# Swapping side chains on a minibinder for a DUF695 protein

The binder covers a broad surface of a DUF695 domain-containing protein from Burkholderiales: an exposed strand edge, the neighbouring sheet and several flanking helices. It is a 75-residue minibinder that pairs its own strand with that edge and lays helices on either side. All structures and binding effects here come from computation, and none is a laboratory measurement.

Target sequence: MDETNTTDAARGIIGKTISDGVPIIWNFVNELPVEEVVNTHPWLVSIRWAYDAVLEESFPDKDTQAAIYRLDAGLEPLEQAQIGYRAYARTGKGLREWVFYAADREQFVGALNEALAGHEVYPIEIKFYNDPGWSDFRELLVDFGFAGEA

Starting binder: SNPYFDISDDADVDELSDEEQKEAIKKRREEAGGPVEIVILPAPIEWNPGLEDLLRRLFDEEEVEYILDRIEHSR

Predicted structure:
């Protein structure tokens, strides 16, 4: 049971928020990583893909979703402990966002370039925020009714 | 070269005070609204009639279609 899917979405929560009547679907693990990771990854990395939502729908069309899936799979190498921790993702209201916490900004960008070598160019925007207390992910956990404390 | 991002091009983050950075982080989340539903996914995540039934009780049709498509394409 536990040995076949230890490294994929099996650890996730699916959550929903409503913004101006439009649903947003979230995926995250319902706890912080070990304290060593929290203490060594002060950089919140926001990776955003603004997409054209189909009229009356919150979510991307089939072709856009397929491209988002290809990027999502391509980001797996960034989940190594010395590089980054994939904290959560959300999709809805014309926006797909991945959030990582990174140990070092230049290392993360270098690893990103290596991981996506040979991929198409995705229409993403990447921003870094200094969040050494992990306030963003802690507040997400608390908002969904989980403990956001180390 | 990097077609997505060069850290030197994001000088706005380095110019913000600690308080301004905390506020920028909070504003990212405020537009997303508050939680209304939670589903804890079993490990491993595989489609089954019970999971689909649960999702259809908690989410609207469009949301269920989106979630199920992600499950199908993730493994």
């Amino acid at each position: 049971m536990d040995e076949t899917n230890t490294t994929d979405a099996a650890r996730g929560i699916i959550g929903k928020t409503i913004s101006d009547g439009v649903p947003i679907i979230w995926n995250f693990v319902n706890e912080l990583p070990v304290e060593e990771v929290v203490n060594t990854h002060p950089w919140l990395v926001s990776i955003r893909w603004a997409y054209d939502a189909v009229l009356e729908e919150s979510f991307p069309d089939k072709d856009t979703q397929a491209a988002i899936y290809r990027l999502d799979a391509g980001l797996e190498p960034l989940e190594q402990a010395q590089i980054g921790y994939r904290a959560y993702a959300r999709t809805g209201k014309g926006l797909r966002e991945w959030v990582f916490y990174a140990a070092d900004r230049e290392q993360f960008v270098g690893a990103l370039n290596e991981a996506l070598a040979g991929h198409e160019v995705y229409p993403i925007e990447i921003k870094f925020y200094n969040d050494p207390g992990w306030s963003d992910f802690r507040e997400l956990l608390v908002d969904f009714g989980f403990a956001g404390e180390a | 070269s990097n077609p997505y991002f060069d850290i030197s091009d994001d000088a706005d983050v380095d110019e913000l005070s600690d308080e301004e950075q905390k506020e920028a982080i909070k504003k990212r989340r405020e537009e997303a609204g508050g939680p209304v539903e939670i589903v804890i996914l079993p490990a491993p995540i595989e489609w089954n009639p019970g999971l689909e039934d649960l999702l259809r009780r908690l989410f609207d049709e469009e949301e269920v279609e989106y979630i199920l498509d992600r499950i199908e394409h993730s493994r």

Each swap changes the binder, and each mutant is compared with the working design, the best one so far.

## 1. Mutant A32D

A32D makes the binder more likely to bind, by the model. In this loop, Ala32 packs on target Trp26 and hydrogen-bonds through its backbone to target Thr17. Aspartate keeps both contacts, adds packing on target Ile24 and forms a salt bridge with target Arg90. Pairing with that positive charge probably explains the gain, and Asp32 joins the working design.

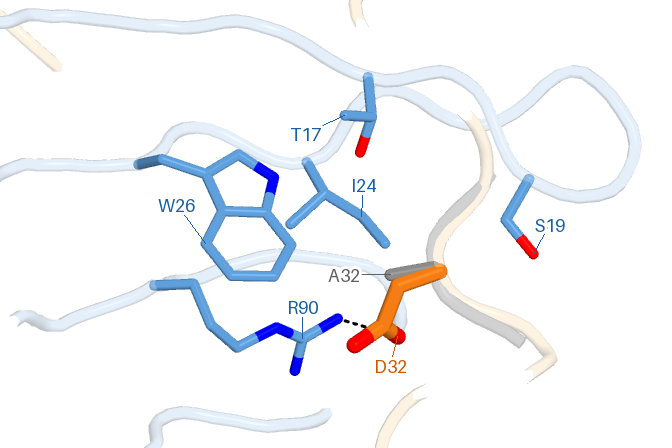
A32D near target Thr17, Ile24, Trp26 and Arg90, with the old side chain gray, the new one orange and target residues blue. Each close-up shows one of several predicted models, with close polar atoms joined by dashes; the description keeps to bonds found in a majority of the models.

## 2. Mutant D69Q

With D69Q, the model rates binding less likely. Binder Asp69, in the last helix, only grazes target Lys62 and Gln65, and glutamine grazes just Gln65. Losing a negative charge near the lysine may matter, but such faint contacts explain little. Asp69 stays.

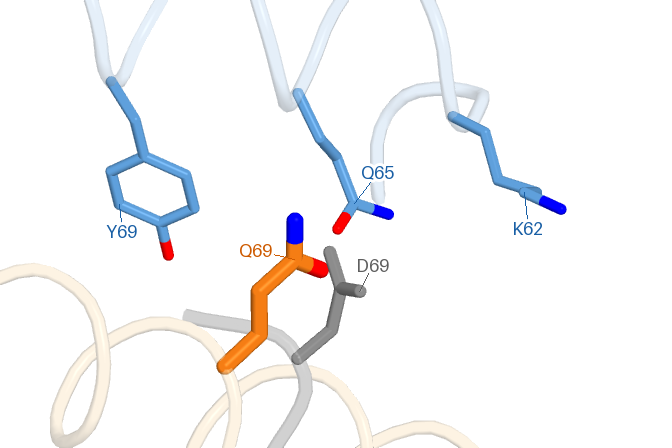
D69Q beside target Lys62, Gln65 and Tyr69.

## 3. Mutant G33A

G33A leaves the binder less likely to bind in the model. Neither residue does more than brush the target strand from this loop position. However, binder Asp32 loses its backbone hydrogen bond to target Thr17, and binder Pro35 stops packing there. The loop may need glycine's conformational freedom, and Gly33 is retained.

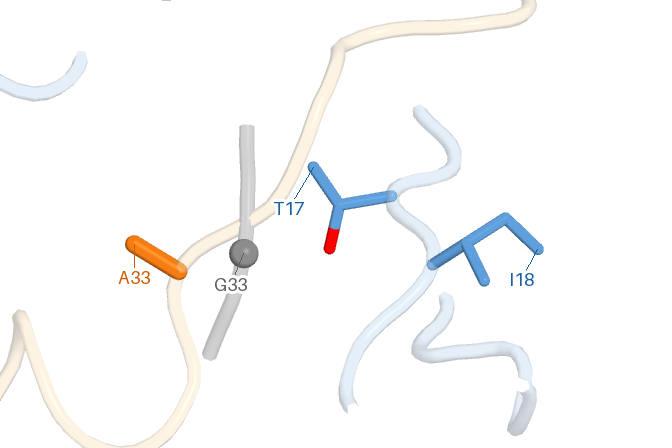
G33A with target Thr17 and Ile18.

## 4. Mutant I7F

The I7F mutant is more likely to bind, according to the model. Both side chains pack on target Val109 from the first helix, but the surrounding segment rearranges. Binder Asp6 and Ser8 lose backbone hydrogen bonds to target Ile126, while binder Tyr4 gains packing on target Ile124 and Ile126 and a hydrogen bond to the backbone of target Tyr122. The benefit may therefore be indirect. Phe7 is carried forward.

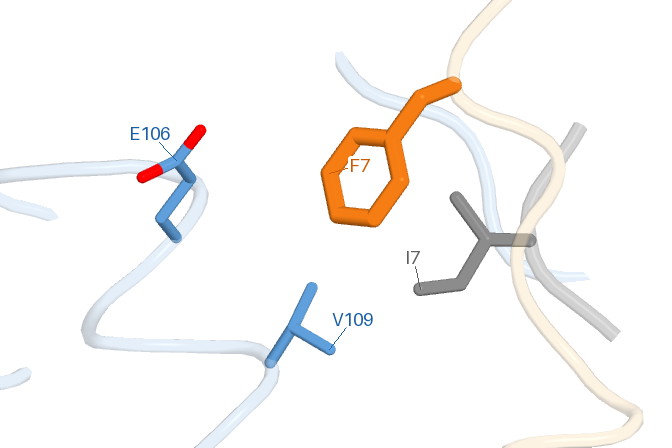
I7F near target Glu106 and Val109, with the old binder laid onto the new pose.

## 5. Mutant I40E

Binding becomes more likely with I40E, the model predicts. On the binder's strand, Ile40 packs against target Arg11, Ile13 and Phe146. Glutamate still packs on the latter two and makes a salt bridge with Arg11, while binder Ile38 gains contact with Phe146. Glutamate seems to suit this mixed site by offering both a hydrocarbon stem and a charged tip. The working design takes Glu40.

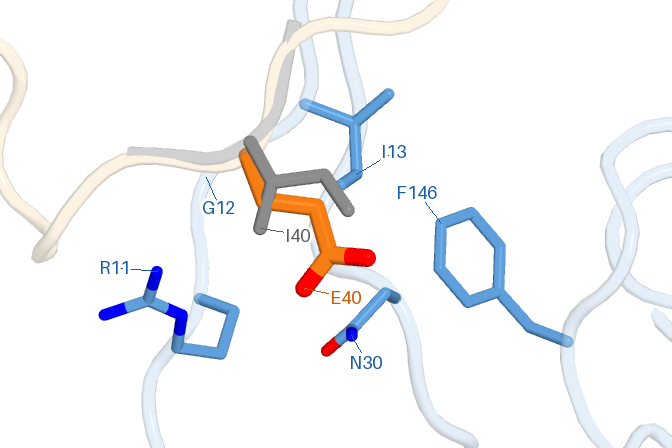
I40E among target Arg11, Ile13 and Phe146.

## 6. Mutant E31Q, E37A, E40V

Together, E31Q, E37A and E40V make binding far less likely by the model. Loop residue 31 keeps its backbone hydrogen bond to target Ser19. On the strand, Ala37 keeps its backbone pairing with target Lys16 but loses glutamate's packing there. Val40 loses the salt bridge to target Arg11 and the contact with target Phe146. Those losses are plausible causes, but three acids vanish at once and no single swap can be blamed. All three are dropped.

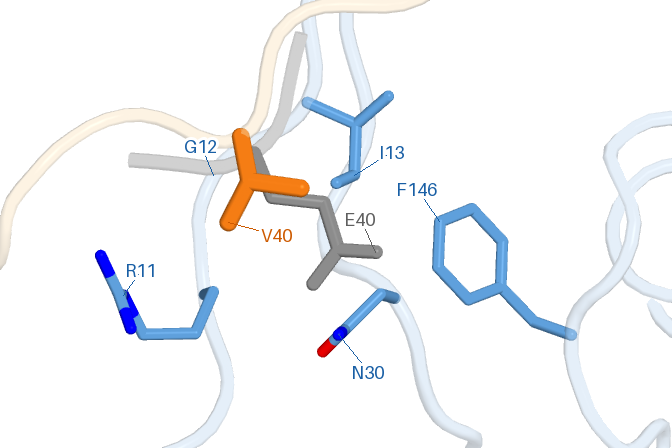
E40V, one of the three swaps, near target Arg11, Ile13 and Phe146.

## 7. Mutant E40D

For E40D, the model's verdict is far less likely to bind. Aspartate keeps the salt bridge with target Arg11 and even adds a backbone hydrogen bond to it. Being one carbon shorter, though, it no longer reaches target Phe146, and binder Ile38 loses that contact too. Charge alone is apparently insufficient, so Glu40 remains.

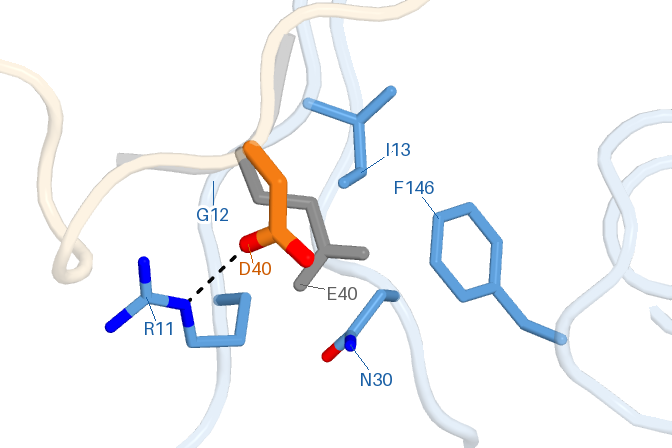
E40D with target Arg11, Ile13 and Phe146.

## 8. Mutant E62V

The model finds E62V far less likely to bind. Binder Glu62, in the last helix, hardly meets target Phe59, whereas valine packs on target Leu55, Glu56 and Phe59. Further along, binder Asp69 loses a hydrogen bond to target Tyr69. The contacts do not account for so large a drop, though beta-branched valine is generally a poor helix former. Glu62 stays.

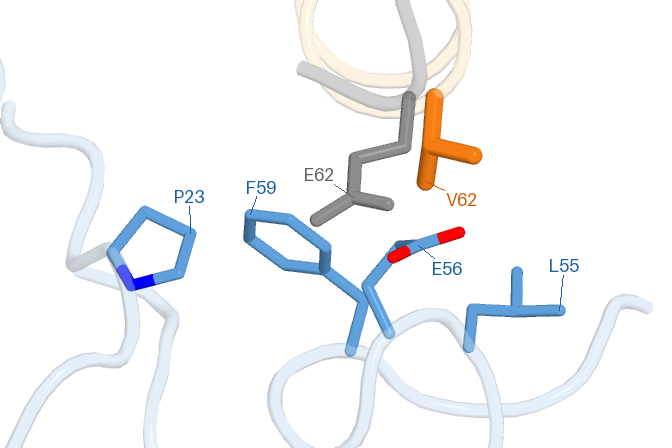
E62V beside target Leu55, Glu56 and Phe59.

## 9. Mutant Y4L

Y4L gives a binder that is less likely to bind, by the model. From the N-terminal loop, Tyr4 packs on target Leu116, Val121, Ile124 and Ile126 and hydrogen-bonds to the backbone of target Tyr122. Leucine only skims the surface, and binder Phe5 loses contact with target Val109 and Phe128. The pocket seems to favor a large ring with a polar tip. Tyr4 is kept.

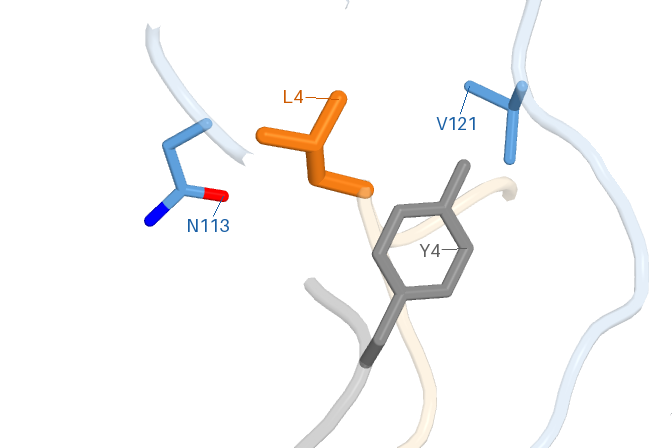
Y4L near target Asn113 and Val121, with the old binder laid onto the new pose.

## 10. Mutant I67Y

After I67Y, modelled binding is far less likely. Both residues pack on target Ile14 and Ile25 from the last helix, but the neighbouring binder Tyr66 loses its packing on Ile25 and its hydrogen bond to target Thr91. The bulkier ring probably crowds a site that isoleucine already fills. The working design keeps Ile67.

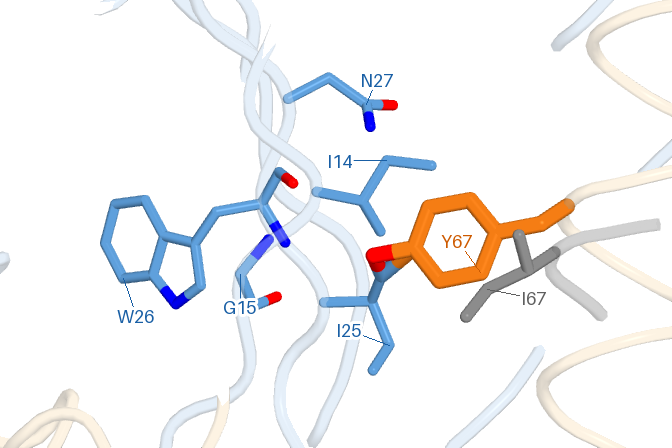
I67Y against target Ile14, Ile25 and Asn27.

## 11. Mutant P35K

P35K is far less likely to bind, says the model. Binder Pro35 sits just before the strand and packs on target Asp143 and Phe144. The lysine mutant cannot be placed reliably on the target, so its contacts are unknown. Proline's rigid ring may set up the entry into the strand, and it stays.

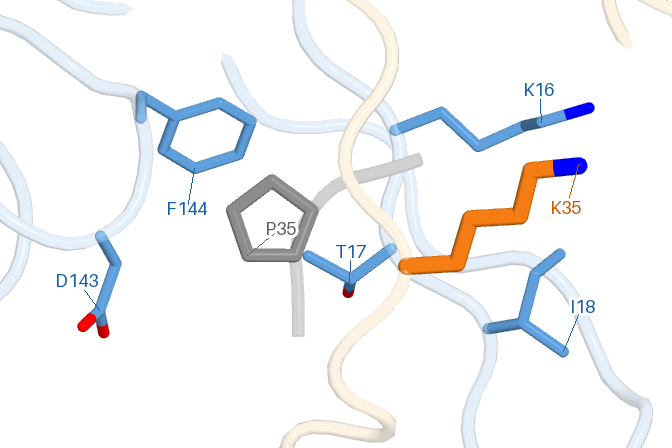
P35K near target Thr17, Asp143 and Phe144.

## 12. Mutant N2G

With N2G, the model sees binding as about equally likely. Binder Asn2, at the N-terminal tip, packs on target Val109 and Asn113, while glycine barely reaches Asn113. These peripheral contacts seem to contribute little. Without a gain, Asn2 remains.

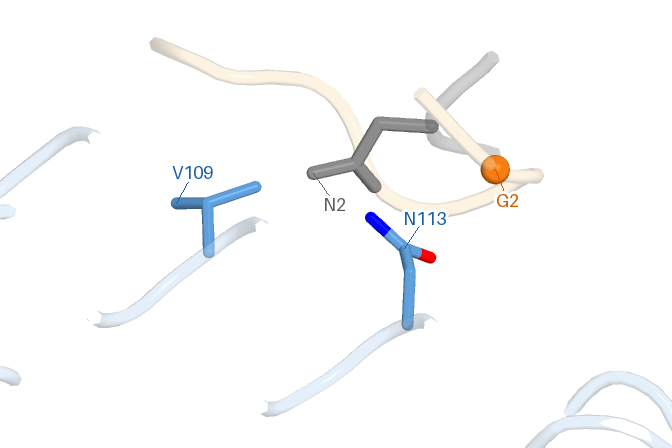
N2G beside target Val109 and Asn113.

## 13. Mutant E37L

E37L leaves the modelled likelihood of binding essentially unchanged. On the binder's strand, leucine reproduces glutamate's backbone pairing and packing with target Lys16, which suggests that the charge is dispensable here. Glu37 stays.

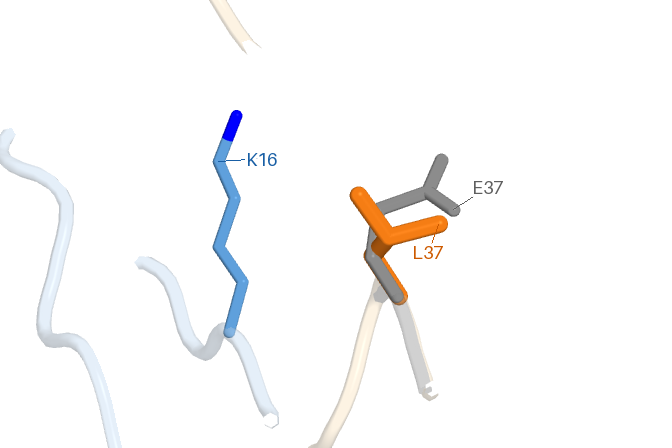
E37L next to target Lys16.

## 14. Mutant E63A

By the model, E63A makes binding far less likely. From the last helix, Glu63 forms a salt bridge with target Lys16 and packs on it and on target Pro23 and Phe59. Alanine touches only target Ile25 and Phe59. Losing both the charge pair and the reach probably explains the drop, and Glu63 is retained.

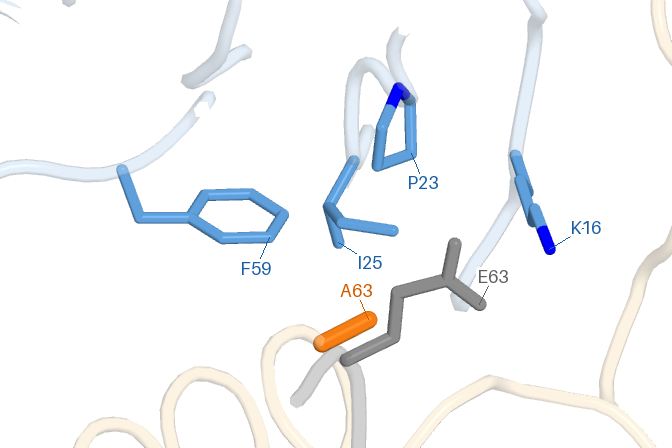
E63A among target Lys16, Pro23, Ile25 and Phe59.

## 15. Mutant K26R, E30R, V39L

The combination of K26R, E30R and V39L is more likely to bind in the model. In the second helix, Arg26 forms a salt bridge with target Glu139, which lysine scarcely touched. Loop residue 30 has no lasting target contact either way. On the strand, Leu39 keeps the backbone pairing with target Ile14 and adds packing on it. Elsewhere, binder Phe59 also meets Ile14, and binder Asp60 pairs with target Lys16. Any of these could help, and the credit cannot be divided. All three swaps are carried forward.

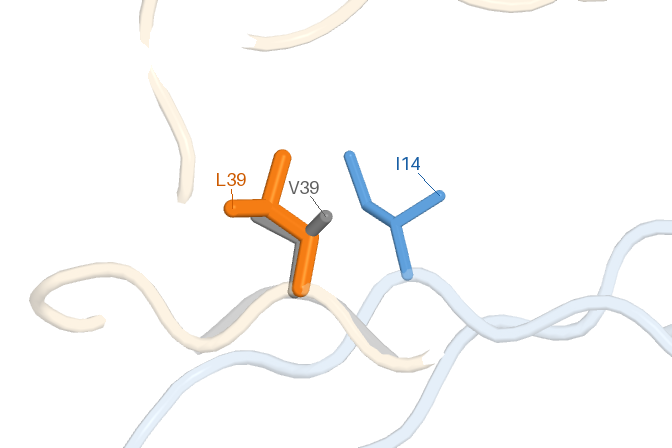
V39L, one of the three swaps, against target Ile14.

## 16. Mutant G34L

The G34L mutant is no more or less likely to bind, as far as the model can tell. Like glycine, leucine at this loop position only brushes target Lys16, Thr17 and Ile18, so the added bulk appears to find nothing to fill. Gly34 stays.

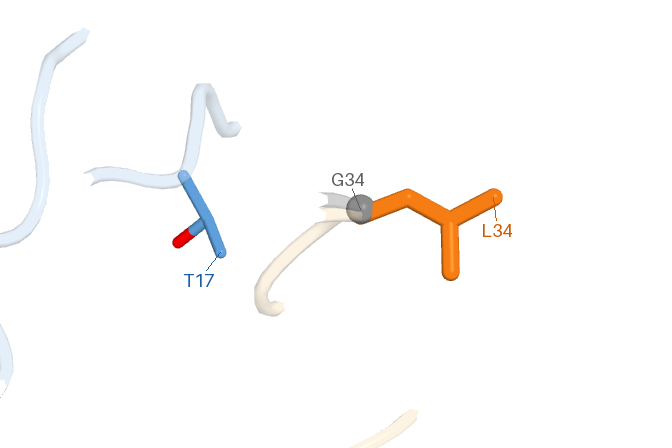
G34L near target Thr17.

## The final design

The best design is mutant 15, which carries I7F, K26R, E30R, A32D, V39L and I40E. By the model, it is far more likely to bind than the starting binder, and its interface is predicted with confidence.

Final binder: SNPYFDFSDDADVDELSDEEQKEAIRKRRREDGGPVEILELPAPIEWNPGLEDLLRRLFDEEEVEYILDRIEHSR

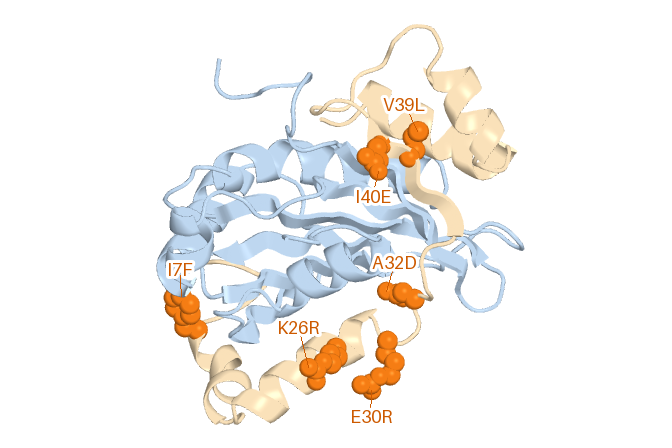
The whole final complex, with the target pale blue, the binder pale orange and side chains that differ from the start as orange spheres.

## What this target wants

The predictions favor a binder strand whose backbone pairs with target Gly12, Ile14 and Lys16, entered through a loop containing Gly33 and Pro35. Around it, they favor binder Asp32 for target Arg90 and binder Glu63 for target Lys16. Binder position 40 does best with glutamate, which reaches target Phe146, although its salt bridge to target Arg11 is not seen in the final model. On the basic side, binder Arg26, Arg28 and Arg29 meet the target's acidic residues, but none is tested alone.

For packing, the predictions favor the binder's aromatic Tyr4 and Phe7 at the N-terminal end and a compact Ile67 against target Ile14 and Ile25. Binder positions 2, 34 and 37 tolerate the swaps tried. The changes to avoid are shortening Glu40 or Glu63, replacing Gly33 or Pro35, trading Tyr4 for leucine, and putting valine at 62, tyrosine at 67 or glutamine at 69.